The target was the receiver domain of a bacterial response regulator.

Target sequence: MNKEVLAAVSDMIFAAKINGAATQAEVNVTFVKSLEKLIERATNLTPKLIILDLNNPRFDSITAIKELKSNQALCAIPIVGFLSHVQVELRRQAQEIGCDVTIPRSQFNTNLVDILSGQYPSQKTK

Starting minibinder, 63 residues: SYEEFRRIAKAAIRRFAERQGIDLTEEEVEEQVEILYRYLDERGALAIRKAAVEIKKIFFPFD

In silico complex, binder last:
């Protein structure tokens, strides 16, 4: 049973909320701050889920999604990205390059325990 | 006072980040203090005793 979740978030309040919800979802969350560490941890932990704050000003989430999806060992790992609802173009770009789930930050917060448990809001991509 | 808020906020943010293995620069710590200030302001929780309680609840709910 894979309980490993990998998260790249810049907001410490959000990171704290994720950490608190992880107990309820019975998962272990590892936080990373750089693309290098994201790839290293994903390779070593083989997480069931990767969470990205797409608005992270210090973390290139678009490049991260591309690298994860181009890596044969990692491309099957679901990626959930969250962002401000007003960034319509960023959401479209993330979806286009392979982010499996993109949702508004408020919706991510509301559904946090479910998302950590592997239950994602439905996406309209088909 | 704002300076007392900053001291409490910085300590909590640094401690939480250290526990999670997150290495924050001083600039990043200041950004997180501003985010926390606005978060608590929106909730009417900037009185220093209330702010300290809320900060503990946010970052260390299990302590």
């Amino acid at each position: 049973m894979n309980k490993e979740v990998l998260a790249a978030v810049s907001d410490m309040i959000f990171a704290a909320k994720i950490n608190g919800a992880a107990t309820q979802a019975e998962v272990n969350v590892t936080f990373v701050k750089s693309l290098e560490k994201l790839i290293e941890r994903a390779t070593n932990l083989t997480p069931k889920l990767i969470i990205l704050d797409l608005n992270n000003p210090r973390f290139d989430s678009i490049t991260a999604i591309k690298e994860l999806k181009s890596n044969q060992a990692l491309c099957a790992i679901p990626i959930v990205g969250f962002l401000s609802h007003v960034q319509v173009e960023l959401r479209r770009q993330a979806q286009e390059i392979g982010c499996d789930v993109t949702i508004p930050r408020s919706q991510f917060n509301t559904n946090l325990v479910d998302i950590l448990s592997g239950q994602y809001p439905s996406q309209k991509t088909k | 006072s704002y300076e007392e808020f900053r001291r409490i906020a910085k300590a909590a943010i640094r401690r939480f980040a250290e526990r999670q293995g997150i290495d924050l620069t001083e600039e990043e710590v200041e950004e997180q203090v501003e985010i926390l200030y606005r978060y608590l302001d929106e909730r009417g929780a900037l009185a220093i005793r209330k702010a300290a309680v809320e900060i503990k609840k946010i970052f260390f709910p299990f302590d």

The site centred on a hydrophobic helical patch of the target, formed by M12, I13, A15 and A16 and extending toward N19, G20 and T23. Around it lay F31 on a strand and the loop residues S10, D11, K33 and R58. All structures and binding outcomes here were computed predictions, not measurements.

## Design 1: I35R

Binder I35, on helix 2, only grazed target D11 and I13. I35R was expected to reduce affinity relative to the starting design, which remained the running best. Arginine formed a salt bridge with D11 and lay against I13, but binder I58 and F59 lost their hold on I13, which may have outweighed the gain.

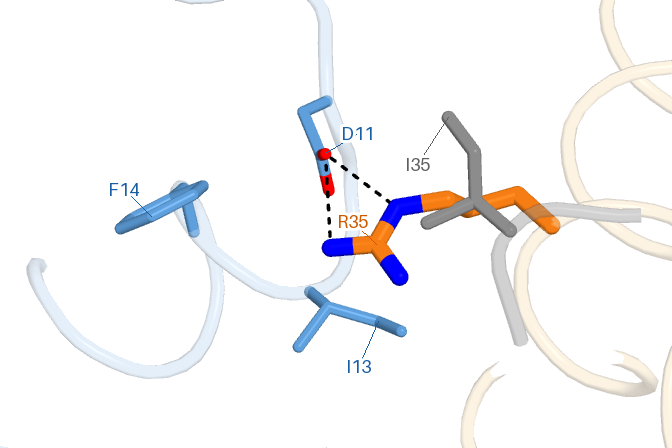
I35R beside target D11, I13 and F14, with the old side chain gray, the new one orange and target residues blue. Throughout, dashed lines are the polar contacts of just the one model drawn; the text counts only contacts that most of the models share.

## Design 2: E28D

Binder E28, on helix 2, formed salt bridges with target K33 and R58 and also rested against R58. Shortening it to aspartate was expected to reduce affinity sharply. The salt bridges survived but the packing did not, suggesting that length mattered as well as charge.

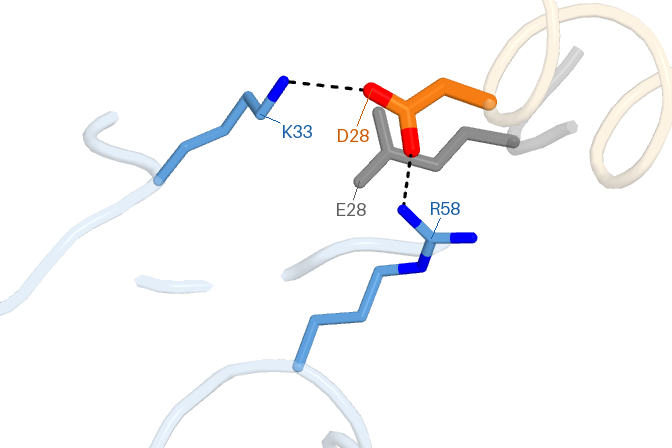
E28D with target K33 and R58.

## Design 3: F16H, L24H, I58M

Binder F16, on helix 1, covered target M12, A15, A16 and N19, while loop residue L24 touched M12 and helix 3 residue I58 touched I13. Together the substitutions were expected to reduce affinity greatly. No reliable bound structure emerged, possibly because polar histidines suited the hydrophobic patch poorly.

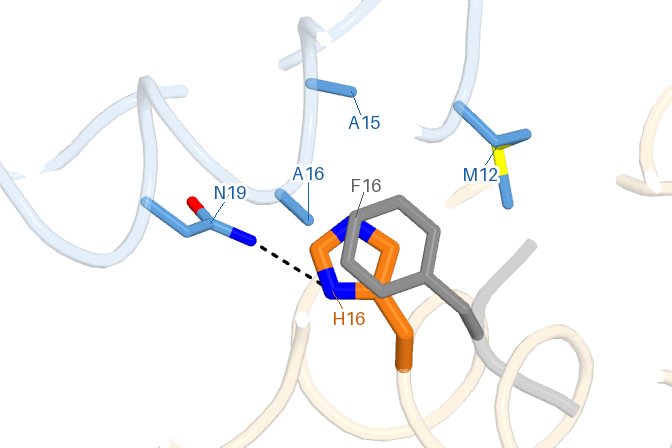
F16H with target M12, A15, A16 and N19.

## Design 4: F16I, I22L, E28R

In the binder, F16 sat on the helical patch, loop residue I22 contacted target M12, F31 and K33, and E28 paired with target K33 and R58. A large reduction in affinity was expected. The binder could not be placed with confidence. Charge repulsion at position 28 was plausible, but could not be separated from the other changes.

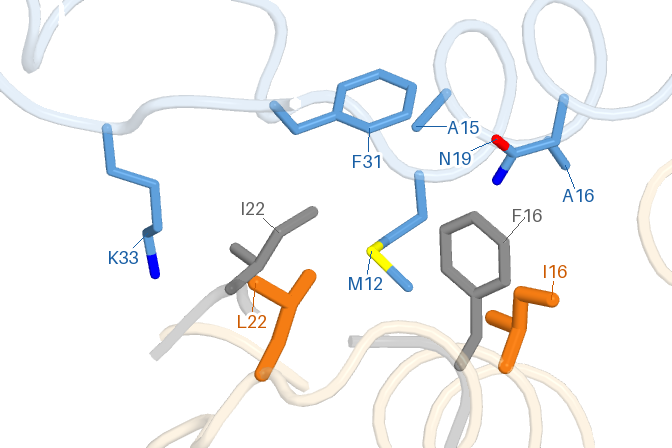
F16I and I22L among target M12, A15, A16, N19, F31 and K33.

## Design 5: Q20A, E34L, D41G

Binder Q20, on helix 1, leaned on target F31, whereas E34 and D41 on helix 2 had no lasting target contact. Affinity was expected to stay about the same, and the substitutions were not kept. Alanine still reached F31, so the glutamine amide appeared dispensable.

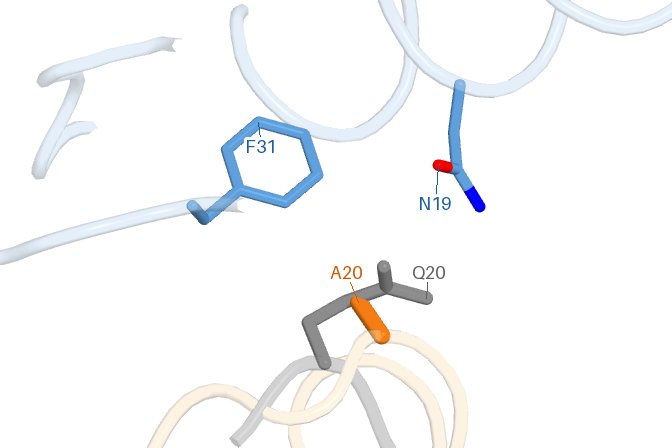
Q20A with target N19 and F31.

## Design 6: E28V, E31T, Y39S

Along binder helix 2, E28 paired with target K33 and R58, E31 paired with R58, and Y39 touched target I13. This combination was expected to reduce affinity severely. Its binding geometry was uncertain, though removing both acidic groups and an aromatic ring probably weakened charge pairing and packing together.

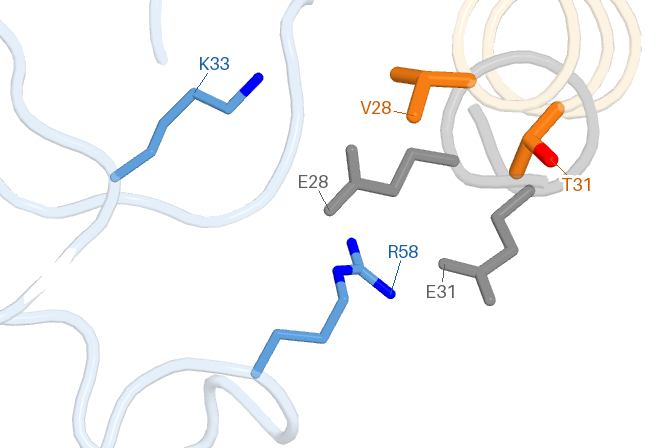
E28V and E31T with target K33 and R58.

## Design 7: E27P, Q32L, L36M

Binder E27 brushed target R58, and binder L36 contacted target I13. Between them, Q32 hydrogen-bonded to the backbone of target S10 and M12 and nestled against M12. Expected affinity was greatly reduced, with no dependable pose. Leucine's side chain could not supply those hydrogen bonds, and proline may have disturbed helix 2.

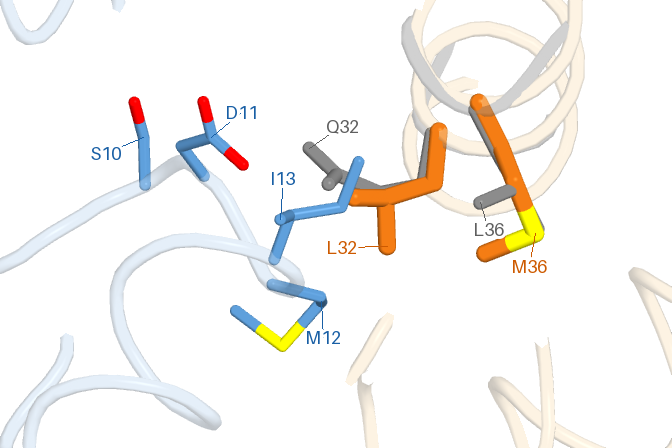
Q32L and L36M laid onto the earlier design's pose, beside target S10, D11, M12 and I13.

## Design 8: F16I

The ring of binder F16 spanned target M12, A15, A16 and N19. F16I alone was expected to reduce affinity steeply. Although the new contacts could not be established, the result suggested that a smaller, branched hydrophobic group could not replace the broad ring.

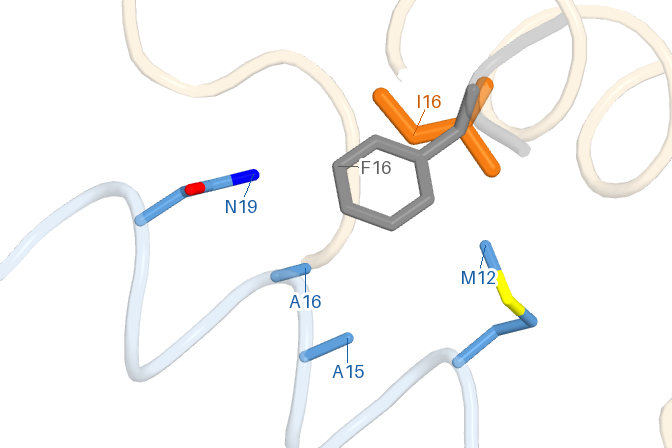
F16I with target M12, A15, A16 and N19.

## Design 9: F16I, E28S, I35W

These substitutions replaced binder F16 on the helical patch, E28 beside target K33 and R58, and I35 near target D11 and I13. They were expected to reduce affinity markedly, and the complex was poorly defined. F16I could have sufficed for the loss, so little was learned about the other two.

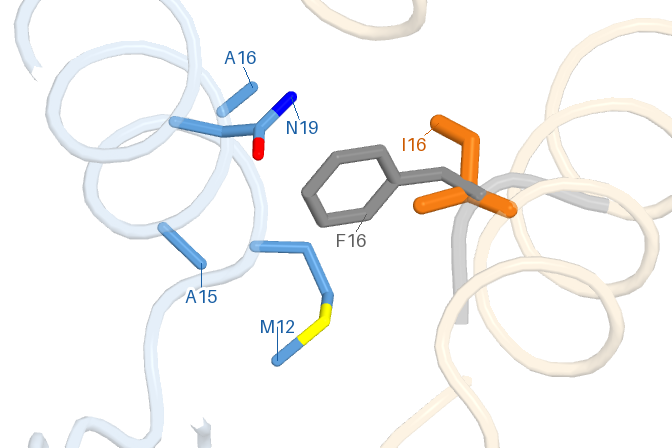
F16I laid onto the earlier design's pose, with target M12, A15, A16 and N19.

## Design 10: L36D

Binder L36 rested on target I13. With aspartate there, a large reduction in affinity was expected. No trustworthy arrangement was found, probably reflecting the cost of burying a charge against a hydrophobic side chain.

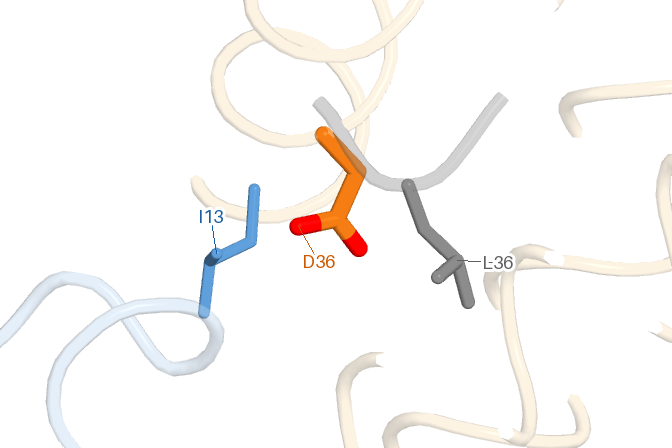
L36D with target I13.

## Design 11: F62H

Binder F62, in the terminal loop, lay over target G20 and T23. F62H was expected to reduce affinity. Histidine made no persistent contact, perhaps because the shallow surface around glycine favored a larger, less polar ring.

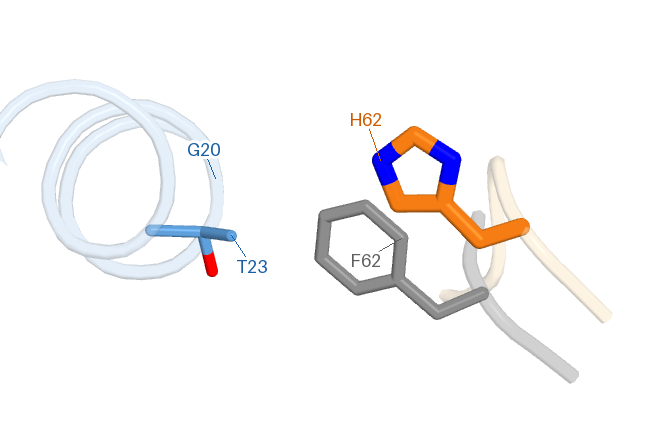
F62H with target G20 and T23.

## Design 12: Q32N

Binder Q32 touched target M12 and hydrogen-bonded to the backbone of S10 and M12. Q32N was expected to enhance affinity, and this design became the running best. Asparagine preserved those interactions, while binder E27 settled against target R58 and binder I35 against target D11. The shorter amide may have let helix 2 sit closer.

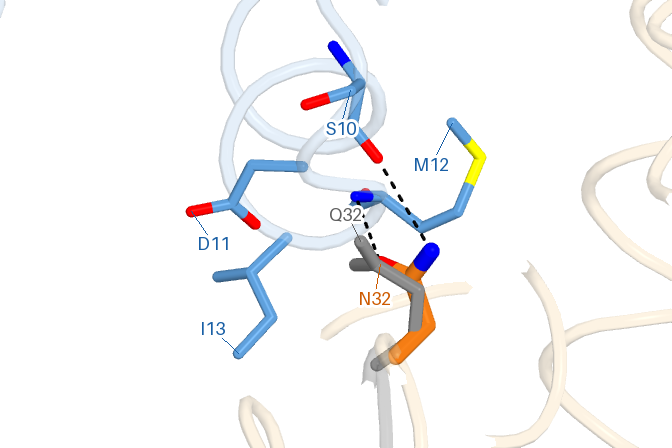
Q32N with target S10, D11, M12 and I13.

## Design 13: E27D, N32T, I35V

In the running best, E27 packed and paired with target R58, N32 bonded to the target backbone, and I35 touched target D11. The three substitutions were expected to reduce affinity substantially. Aspartate lost R58, threonine touched target M12 without the hydrogen bonds, and valine shifted to target I13. Binder E28 also stopped packing against R58, so several losses probably contributed.

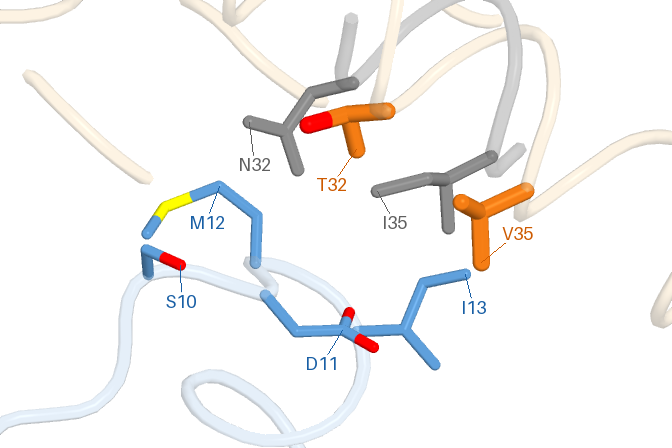
N32T and I35V with target S10, D11, M12 and I13.

## Design 14: Q20A, I35R, V53R

Binder Q20 contacted target F31, binder I35 contacted target D11, and V53 on helix 3 had no stable target partner. Enhanced affinity was expected, and all three substitutions joined Q32N in the running best. A20 retained F31, and R53 stayed out of steady contact. R35 lay against D11 and hydrogen-bonded to both the backbone and side chain of target S10.

Those bonds offered a plausible explanation, although no substitution was isolated. I35R had been unfavorable in design 1, so any benefit probably depended on its context, perhaps the nearby N32.

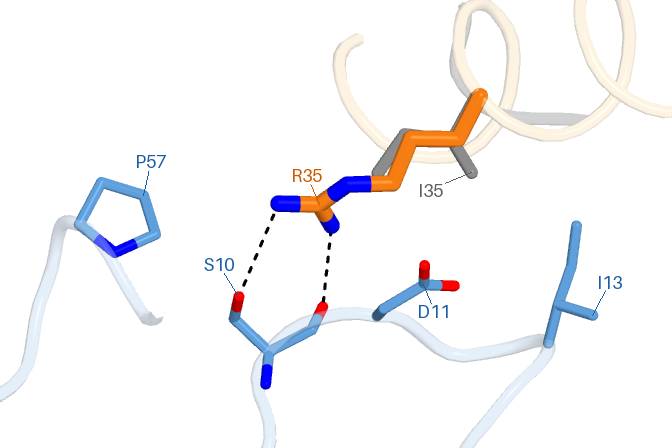
I35R with target S10, D11, I13 and P57.

## Design 15: L24Q, E31D, R35H

Binder L24 touched target M12, E31 paired with target R58, and R35 engaged target S10 and D11. This set was expected to reduce affinity heavily. Q24 and D31 kept their partners, but H35 hydrogen-bonded to D11 instead of S10. Binder A20 lost target F31 and binder F59 lost target I13. A new hydrogen bond from binder Y39 to target K17 apparently could not compensate.

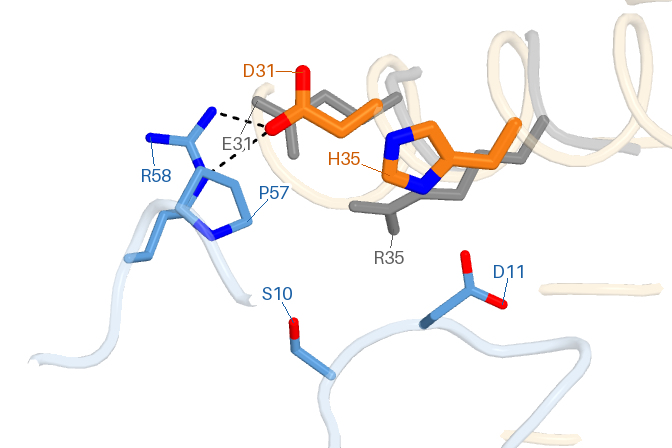
R35H and E31D with target S10, D11, P57 and R58.

## Design 16: L24Y

Binder L24 sat against target M12. Tyrosine in its place was expected to reduce affinity greatly. The binding mode was unresolved, and the bulky ring may have crowded the space around M12.

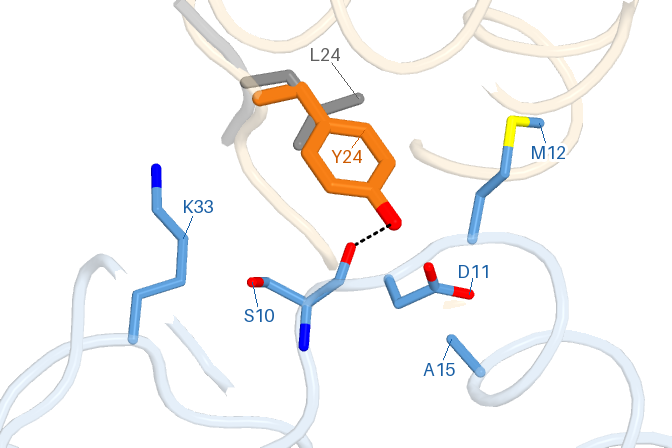
L24Y with target S10, D11, M12, A15 and K33.

## Design 17: N32L, L36N, F59L

Binder N32 bonded to the target backbone, L36 touched target I13, and F59 on helix 3 covered target M12, I13 and A16. A severe reduction in affinity was expected, and no convincing complex formed. Exchanging polar and nonpolar character at positions 32 and 36 probably mismatched both with their partners.

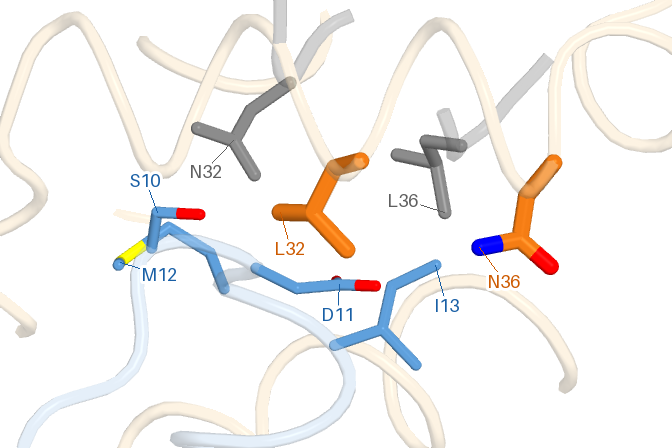
N32L and L36N laid onto the earlier design's pose, beside target S10, D11, M12 and I13.

## Design 18: D23S, E31S, F59L

Binder D23 made a backbone hydrogen bond to target K33, E31 paired with target R58, and F59 contacted target M12, I13 and A16. The substitutions were expected to reduce affinity sharply. S23 kept the backbone bond, but S31 lost R58 and L59 reached only M12. Binder R35 traded its bonds to target S10 for a D11 salt bridge and I13 contact, and binder F16 lost target N19. The cost seemed to be spread across the interface.

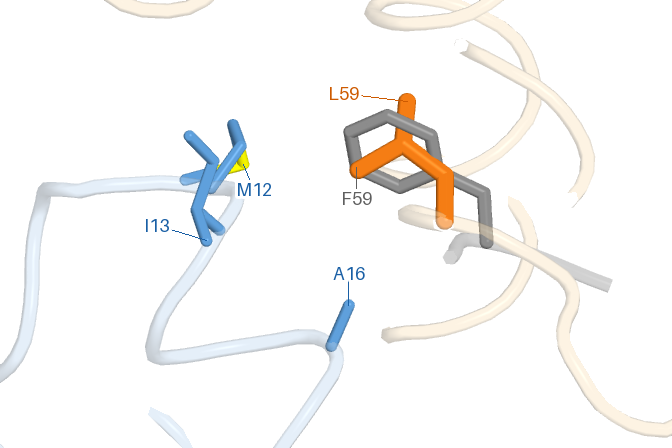
F59L with target M12, I13 and A16.

## Overall best and what the predictions favored

Design 14 was the overall best, carrying Q20A, Q32N, I35R and V53R. Its interface was confidently modelled, and its expected affinity exceeded that of the start.

Final sequence: SYEEFRRIAKAAIRRFAERAGIDLTEEEVEENVERLYRYLDERGALAIRKAAREIKKIFFPFD

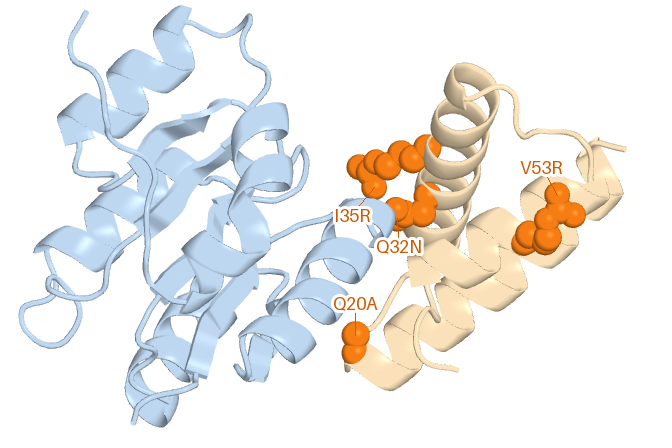
The final complex, with the target pale blue, the binder pale orange and side chains differing from the start as orange spheres.

The predictions favored a closely fitted hydrophobic cover over the target helix. Binder F16, I22, L24 and F59 surrounded target M12, binder L36, Y39 and I58 met target I13, and binder F62 lay over target G20 and T23. Single substitutions supported keeping phenylalanine at 16 and 62 and leucine at 24 and 36.

At the polar edge, they favored glutamates at binder positions 27, 28 and 31, facing the target's K33 and R58 region, and a short amide at 32 for the target backbone. Arginine at 35 appeared useful when it could reach target S10, and alanine seemed sufficient at 20.

The changes to avoid were isoleucine at 16, a bulky ring at 24, a shorter acid at 28, a negative charge at 36 and histidine at 62. Every combination that removed the amide at 32 was also predicted to bind far more weakly.